# Antibody substitutions against a plasmid stabilization system protein

The helical site on this plasmid stabilization system protein, from candidate bacterial phyla, mixes hydrophobic side chains with charged ones, mostly acidic. A binder must cover the former without burying the latter unpartnered. All structures and binding changes reported here were computed from modelled interfaces, not measured.

Target: MELRFRESAVVDVRTFVTSYIEGFFELYSDTGIWSEDAILQNVFSNGEKLFRDLYDAIEMQLSGSRVLGRKKLDRGWYECRFRSGTRLIIVYYSEDKKARIRWIESMHIERKPIIF

Starting antibody Fv: VH: DVQLQESGPSLVKPSQTLSLTCSVTGDSITSDYWSWIRKFPGNRLEYMGYVAYYGFTAYNPSLKSRISITRDTSKNQYYLDLNSVTTEDTATYYCANLKNDYWGQGTLVTVSA VL: DIVLTQSPATLSVTPGNSVSLSCRASQSKIALKHWYQQKSHESPRLLIKYASTRVSGIPSRFSGSGSGTDFTLSINSVETEDFGMYFCQQDSVFTVTFGGGTKLEIK

Structure prediction before any mutation:
Amino acid sequence: MELRFRESAVVDVRTFVTSYIEGFFELYSDTGIWSEDAILQNVFSNGEKLFRDLYDAIEMQLSGSRVLGRKKLDRGWYECRFRSGTRLIIVYYSEDKKARIRWIESMHIERKPIIF
Amino acid sequence: DVQLQESGPSLVKPSQTLSLTCSVTGDSITSDYWSWIRKFPGNRLEYMGYVAYYGFTAYNPSLKSRISITRDTSKNQYYLDLNSVTTEDTATYYCANLKNDYWGQGTLVTVSA
Amino acid sequence: DIVLTQSPATLSVTPGNSVSLSCRASQSKIALKHWYQQKSHESPRLLIKYASTRVSGIPSRFSGSGSGTDFTLSINSVETEDFGMYFCQQDSVFTVTFGGGTKLEIK
């Protein structure tokens, strides 16, 4: 199955990562210890890693021919719940069996406290 | 060493689709962000969009209805399609990986009847 | 949408003199800020990343400063190879914007 992402799912991940970056930028700025440039470099580096790690986890969980533990929903959608590390991820997807495409329709990503 | 090279037609008629290829050697396009940027005759740069890992794309909103960026990982190439071009799309087109400051040499595409 | 306004649009300078190029964002956003140079018949190249960090191999006469919405590229003792276009750029995780450019030309 080929994974493809609906715009709504891409927005869900982008919104989550943007909130992560903004939260850390605010936290580091409140300390008064680092320059703006140092804070920006750190939060963008960590945000990019988070963005990649989320998609790697989705690929690992959902790219196979069978998705273990899926729950069938109304209107031909499925729910898949899994953890990437300690972070709960809930993915809502549909399948176009003729095209052999699994469409990631939306997702919810658990927010975690940021610990240094 | 990483090299990016643009290829495609240098002349496109109005209302047609502008199609370009970026060939990448020395690095894999399966990871990171691979962009298209253009420079207009007045020397203004415009970021057009990217394709990235897992085939994710993002486009400049001003182009969203007309642009498509795709890739073929088996050929290590990525592509620009710009639909319904006008003379205002005349520009030098660059492929680039901005994170690593890798740029192609640029290709001039003229849109005229 | 964020607009990056560069000033001046054109800057004429005698080699040996120093110049400053300005870039202003239309609104404040959490974004990385960069400066590019493009000489005639060449591809753009990155000069300054993260507002003030000079890229390896870039001469020390180039420096960047500023924060928030206002950023400056400074060139001390301009050399003849420095003439060309200069662009500021903002990079958020998901959007990239270039400024309109400043042309640095011989006086």
């Amino acid at each position: 199955m080929e994974l493809r992402f609906r715009e709504s799912a891409v927005v869900d991940v982008r919104t989550f990562v943007t909130s992560y970056i903004e939260g850390f930028f605010e936290l580091y700025s409140d300390t008064g210890i680092w320059s703006e440039d140092a804070i920006l470099q750190n939060v963008f580096s960590n945000g990019e890693k988070l963005f990649r790690d989320l998609y790697d986890a989705i690929e690992m969980q959902l790219s196979g021919s069978r998705v273990l533990g899926r729950k069938k929903l109304d209107r031909g959608w499925y729910e898949c719940r899994f953890r990437s590390g300690t972070r709960l991820i809930i993915v809502y997807y549909s399948e176009d069996k003729k095209a052999r495409i699994r469409w990631i329709e939306s997702m919810h990503i658990e927010r975690k406290p940021i610990i240094f | 060493d990483v090299q990016l090279q643009e290829s495609g037609p240098s002349l496109v008629k109005p209302s047609q689709t502008l199609s370009l290829t970026c060939s990448v050697t020395g690095d894999s396009i399966t990871s990171d962000y691979w962009s298209w940027i253009r420079k207009f005759p007045g020397n203004r740069l415009e970021y057009m969009g990217y394709v990235a890992y897992y085939g994710f794309t993002a486009y400049n909103p001003s182009l969203k209805s007309r642009i498509s960026i795709t890739r073929d990982t088996s050929k290590n190439q990525y592509y620009l399609d710009l639909n319904s071009v006008t003379t205002e799309d005349t520009a030098t087109y660059y492929c680039a990986n901005l994170k690593n400051d890798y740029w192609g040499q640029g290709t001039l595409v003229t849109v005229s009847a | 949408d964020i607009v990056l306004t560069q000033s001046p649009a054109t800057l004429s300078v005698t080699p040996g003199n120093s110049v400053s190029l300005s870039c202003r964002a239309s609104q404040s956003k959490i974004a990385l800020k960069h400066w590019y140079q493009q000489k005639s018949h060449e591809s753009p190249r990155l000069l300054i990343k993260y507002a003030s960090t000079r890229v390896s191999g870039i001469p020390s006469r180039f420096s960047g400063s500023g924060s928030g919405t206002d950023f400056t590229l400074s060139i001390n003792s301009v050399e003849t190879e420095d003439f060309g276009m200069y662009f500021c750029q903002q990079d958020s995780v998901f959007t990239v914007t270039f400024g309109g450019g400043t042309k640095l030309e011989i006086k």

Numbering is sequential along each chain. Binder residues carry VH or VL; unprefixed residues belong to the target.

## CDR-L2 and CDR-H2

The first design, VL A51→F + VL S52→Y + VL T53→P, replaced a serine hydrogen-bonded to D37 and its neighbours, which grazed D37 and Q41. It was predicted to weaken binding greatly. No reliable pose emerged; the added bulk or the proline may have distorted the loop.

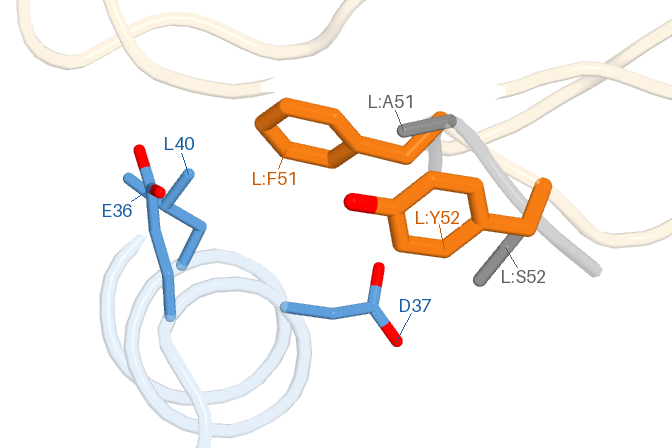
VL A51→F + VL S52→Y are shown near E36, D37 and L40, with old side chains gray, new ones orange and target residues blue. Dashes in these pictures mark polar contacts in a single prediction; the text goes by what most predictions agree on, which may be fewer bonds.

VH Y53→F + VH F56→N + VL A51→T changed a tyrosine that hydrogen-bonded to E48 and lay against F51 and R52, a phenylalanine on F5 and Y55, and an alanine skimming D37. The modelled binder held on far more tightly than the starting design and became the running best. VH F53 contacted F51, R52 and Y55, while VH N56 met F51 and Y55. VL T51 took over the D37 hydrogen bond from VL S52, and VH K99 gained a salt bridge to E48. Both acids thus found new partners, which plausibly helped, although no substitution was isolated.

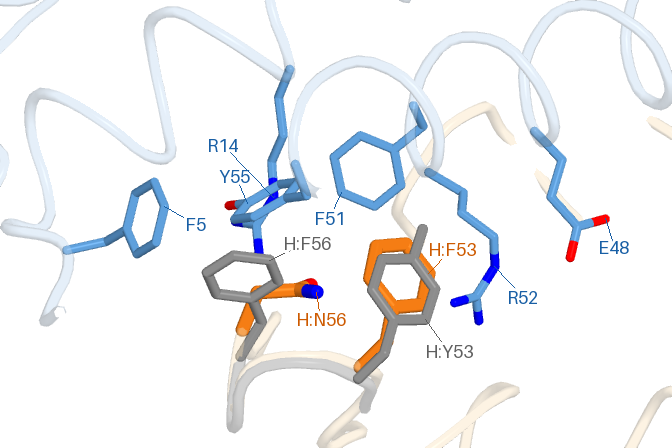
VH Y53→F + VH F56→N are shown with F5, E48, F51, R52 and Y55.

VH Y54→V + VL T51→H + VL F94→Q removed a tyrosine spanning Y55, D56 and E59, the threonine on D37, and a ring against R14, V17 and F51. Predicted affinity turned out much lower. Histidine kept the D37 hydrogen bond, but valine lacked tyrosine's bond to D56 and glutamine retained only F51. Losing the rings probably left the helices less well covered.

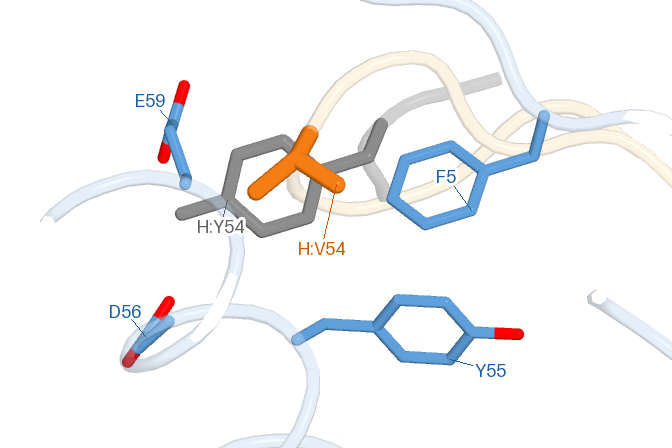
VH Y54→V is shown with F5, Y55, D56 and E59.

## Around F44 and E48

VL L32→I + VL T51→E altered the leucine on L40 and F44 and the threonine bonded to D37. Computed binding was much lower. The binder could not be placed confidently, and repulsion between the new glutamate and D37 was one possible cause.

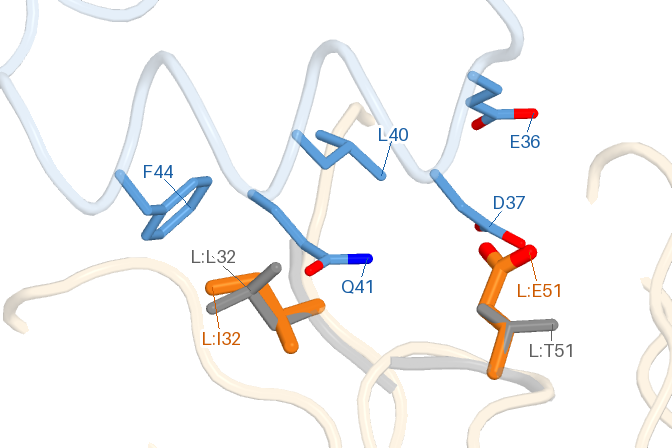
VL L32→I + VL T51→E are overlaid on the earlier pose near D37, L40 and F44.

VL L32→M + VL F94→L changed the same leucine and the ring against R14, V17 and F51. The pair sharply weakened predicted binding. Methionine kept only F44 and the new leucine only R14, suggesting that shape mattered as well as hydrophobicity.

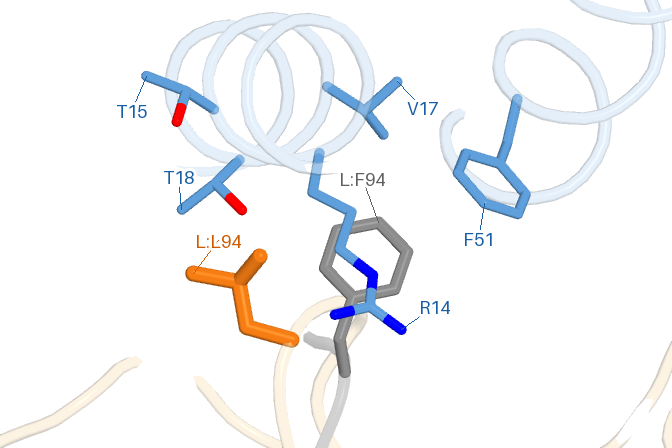
VL F94→L is shown with R14, V17 and F51.

VH T57→V + VH K99→S + VL L32→V replaced a threonine whose backbone bonded to R14, the lysine paired with E48, and the leucine on L40 and F44. The modelled binder held on far more loosely than the running best. VL V32 retained both partners, but the R14 bond and E48 salt bridge disappeared, which may explain the drop.

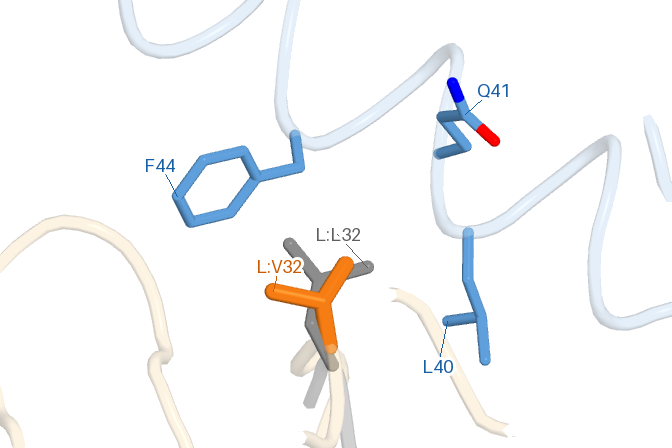
VL L32→V is shown with L40, Q41 and F44.

VH K99→M + VL A31→Y + VL D91→F exchanged that lysine, an alanine brushing L40 and F44, and an aspartate grazing F44. Expected affinity turned out much lower. VH M99 rested against E48, VL F91 packed against F44, and VL Y31 hardly reached L40. The added packing apparently could not replace the charge pair.

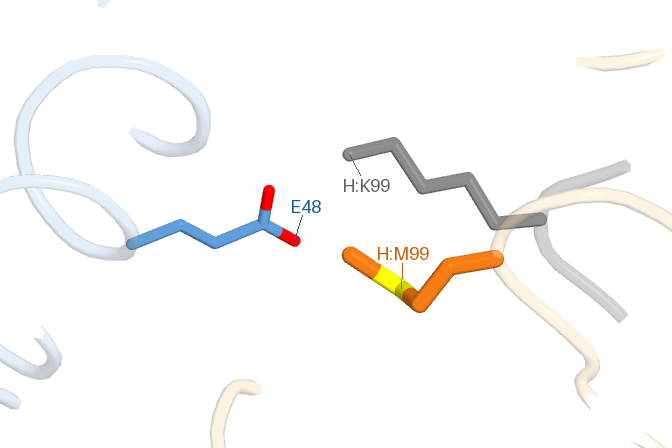
VH K99→M is shown beside E48.

## The F51 patch and the VL loops

VH F53→Q + VL S92→K replaced the ring on F51, R52 and Y55 and a serine at the edge of F44. Predicted binding was lower. Glutamine only brushed R52 and D56, and lysine made marginal contact with E22 and F44. Lost aromatic packing was the likeliest reason.

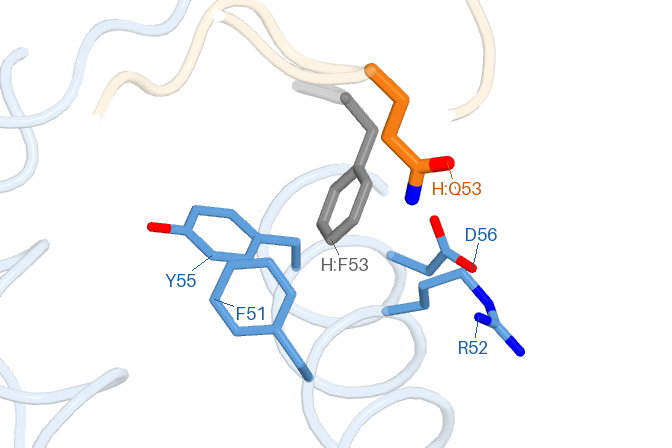
VH F53→Q is shown with F51, R52, Y55 and D56.

VH N56→F + VL I30→L changed the asparagine on F51 and Y55 and the isoleucine among E22, F25, L40 and F44. This weakened modelled binding. Both positions kept their partners, with phenylalanine adding V10 and leucine I21, so the contacts did not explain the result.

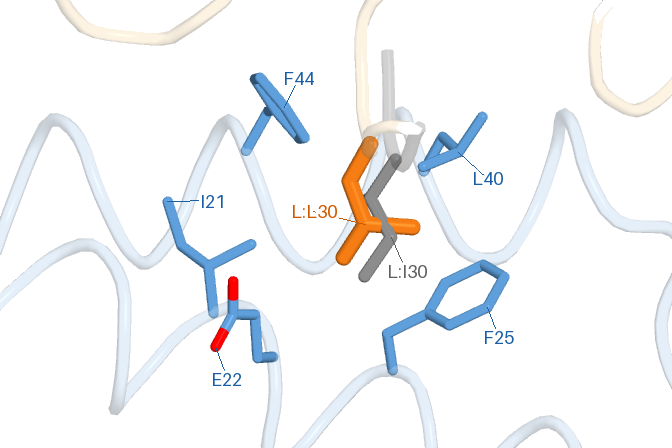
VL I30→L is shown with I21, E22, F25, L40 and F44.

VL T51→S + VL S52→G shortened the threonine bonded to D37 and the serine lightly touching it. The binder was predicted to hold on more loosely than the running best. Both new residues merely skimmed D37. Threonine's methyl group may have oriented its hydroxyl, or glycine may have loosened the loop.

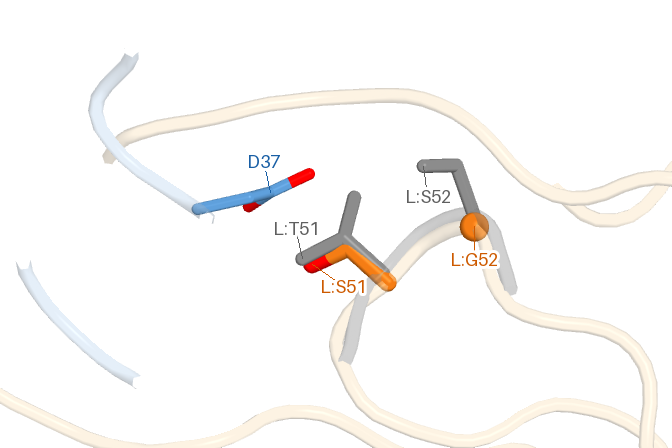
VL T51→S + VL S52→G are shown beside D37.

VL D91→E + VL S92→R lengthened two residues at the fringe of F44. Computed affinity turned out higher, and this design became the running best. Both still only grazed F44, and VL I30 lost its packing against L40, leaving the gain unexplained by contacts.

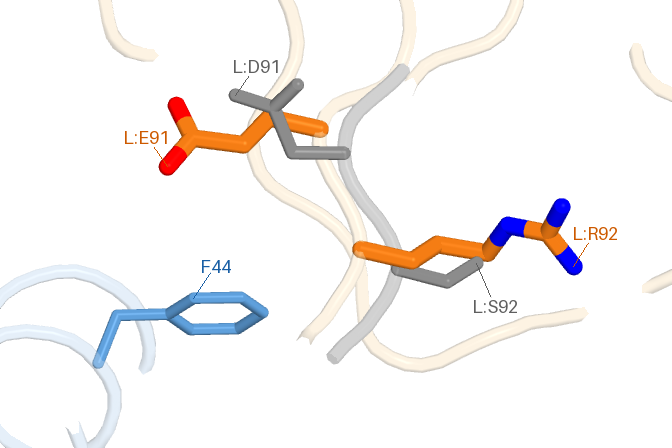
VL D91→E + VL S92→R are shown beside F44.

## The Y55 and F25 patches

VH Y54→E + VL F94→L removed the tyrosine along Y55, D56 and E59 and the phenylalanine on R14, V17 and F51. Predicted binding was much lower. Glutamate sat close to D56 and E59, and leucine kept only F51. Repulsion and lost packing probably outweighed a new salt bridge between VL R92 and E22.

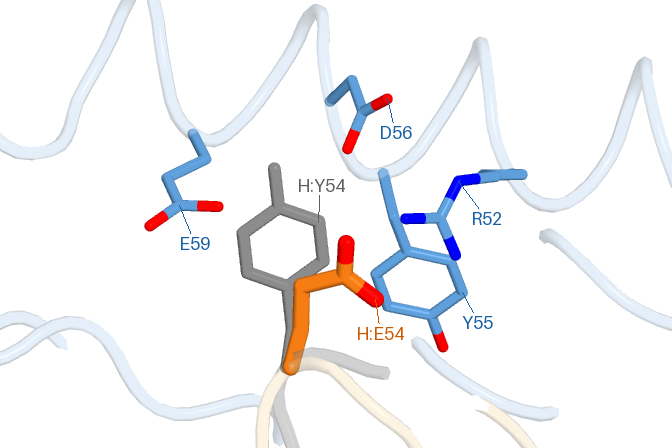
VH Y54→E is shown with Y55, D56 and E59.

VH Y54→V + VL L32→W + VL S52→K replaced the same tyrosine, the leucine now on L40, Q41 and F44, and the serine near D37. The combination greatly weakened computed binding. No dependable pose was found; tryptophan may have crowded its site while valine forfeited the D56 hydrogen bond.

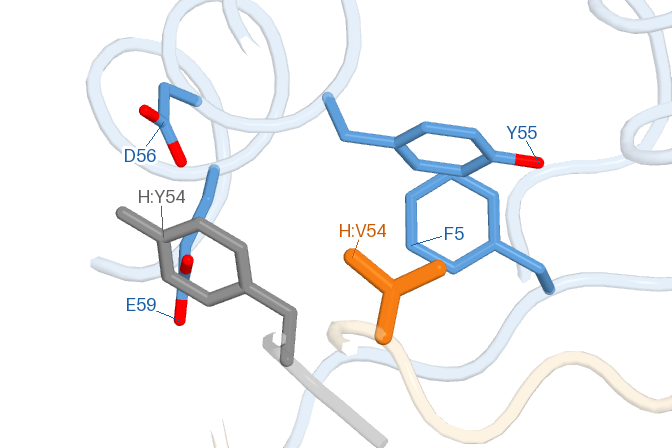
VH Y54→V is shown near F5, Y55, D56 and E59.

VH K99→F + VL I30→L + VL S52→A changed the lysine paired with E48, the isoleucine on E22, F25 and F44, and the serine near D37. The modelled binder held on more loosely than the running best. It also adopted a different pose: VH F99 met R14, VL A52 grazed R4, and VL L30 lay among L3, F5, Y55, I58 and E59, its backbone bonding to E59. Losing the salt bridge may have contributed, although serine and methionine there had brought no such shift.

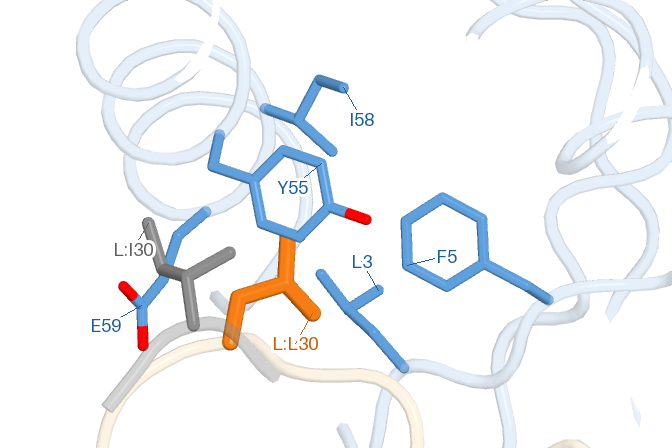
VL I30→L is shown near L3, F5, Y55, I58 and E59, with the old binder overlaid on the new pose.

VH F53→I + VL I30→V shrank the residue on F51, R52 and Y55 and the one on E22, F25 and F44. Expected affinity turned out much lower. Valine kept its partners, whereas VH I53 retained only R52, again suggesting that this position benefited from a ring.

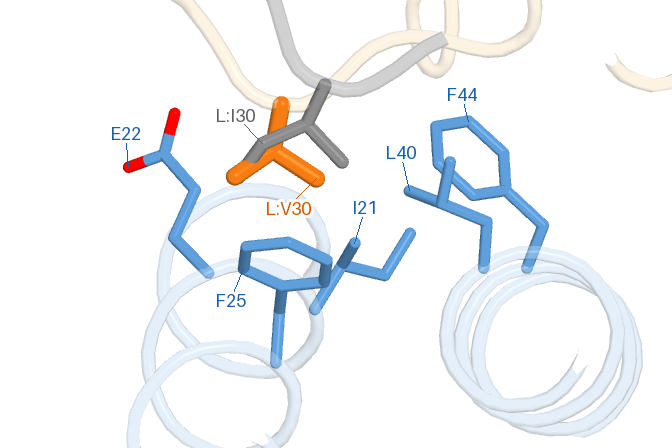
VL I30→V is shown with E22, F25 and F44.

VH Y54→R + VL R92→G replaced the tyrosine bonded to D56 and the arginine grazing F44. Computed binding was much lower. The pose was too uncertain to assign contacts. Positive charge near D56 and E59 may not have replaced tyrosine's packing, though glycine could also have unsettled CDR-L3.

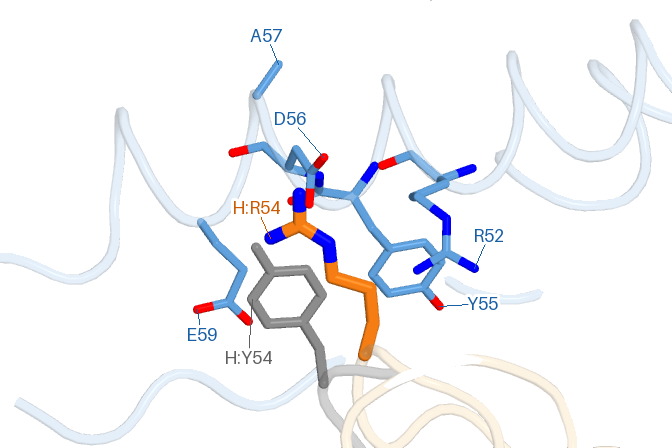
VH Y54→R is overlaid on the earlier pose near R52, Y55, D56 and E59.

## Around R14

VH T57→F + VL V96→S changed the threonine whose backbone bonded to R14 and a valine without persistent target contact. The pair improved predicted binding and became the running best. VH F57 preserved the backbone bond and added packing against E7 and V10, while VH A58 met R14 and VL I30 regained L40. VL S96 made no lasting contact. The ring probably reached surface that threonine and valine could not cover, although an indirect contribution from the serine remained possible.

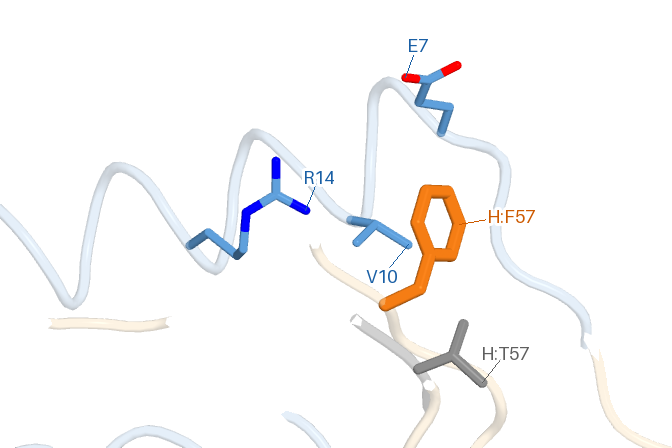
VH T57→F is shown with E7, V10 and R14.

## The whole interface

That design was the best overall, with predicted binding far above the start and a confidently modelled interface. It carried VH Y53→F + VH F56→N + VH T57→F + VL A51→T + VL D91→E + VL S92→R + VL V96→S.

Final design: VH: DVQLQESGPSLVKPSQTLSLTCSVTGDSITSDYWSWIRKFPGNRLEYMGYVAFYGNFAYNPSLKSRISITRDTSKNQYYLDLNSVTTEDTATYYCANLKNDYWGQGTLVTVSA VL: DIVLTQSPATLSVTPGNSVSLSCRASQSKIALKHWYQQKSHESPRLLIKYTSTRVSGIPSRFSGSGSGTDFTLSINSVETEDFGMYFCQQERVFTSTFGGGTKLEIK

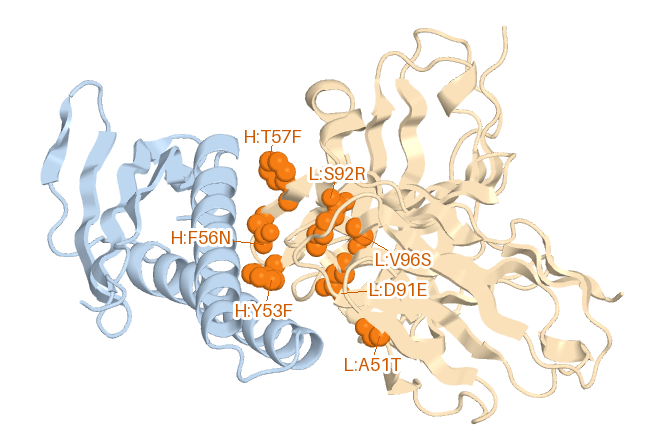
The final complex is shown with the target pale blue, the binder pale orange and side chains differing from the start as orange spheres.

Because substitutions always came in groups, preferences at single positions remained inferences. In VH, the predictions favored aromatic CDR-H2 side chains: VH F53 against F51, R52 and Y55, VH Y54 hydrogen-bonding to D56, and VH F57 over E7 and V10. They also favored a positive partner for E48, supplied by VH K99, and accommodated the smaller, polar VH N56.

In VL, they favored aliphatic VL I30 and VL L32 around L40 and F44, the compact hydrogen-bond donor VL T51 at D37, and aromatic VL F94 across R14, V17 and F51. VL E91 with VL R92 was preferred for unclear reasons. The predictions argued against replacing the rings at VH 53, VH 54 or VL 94 with nonaromatic residues, neutralizing VH K99, placing acids beside D37, D56 or E59, and crowding the D37–F44 stretch with bulky side chains.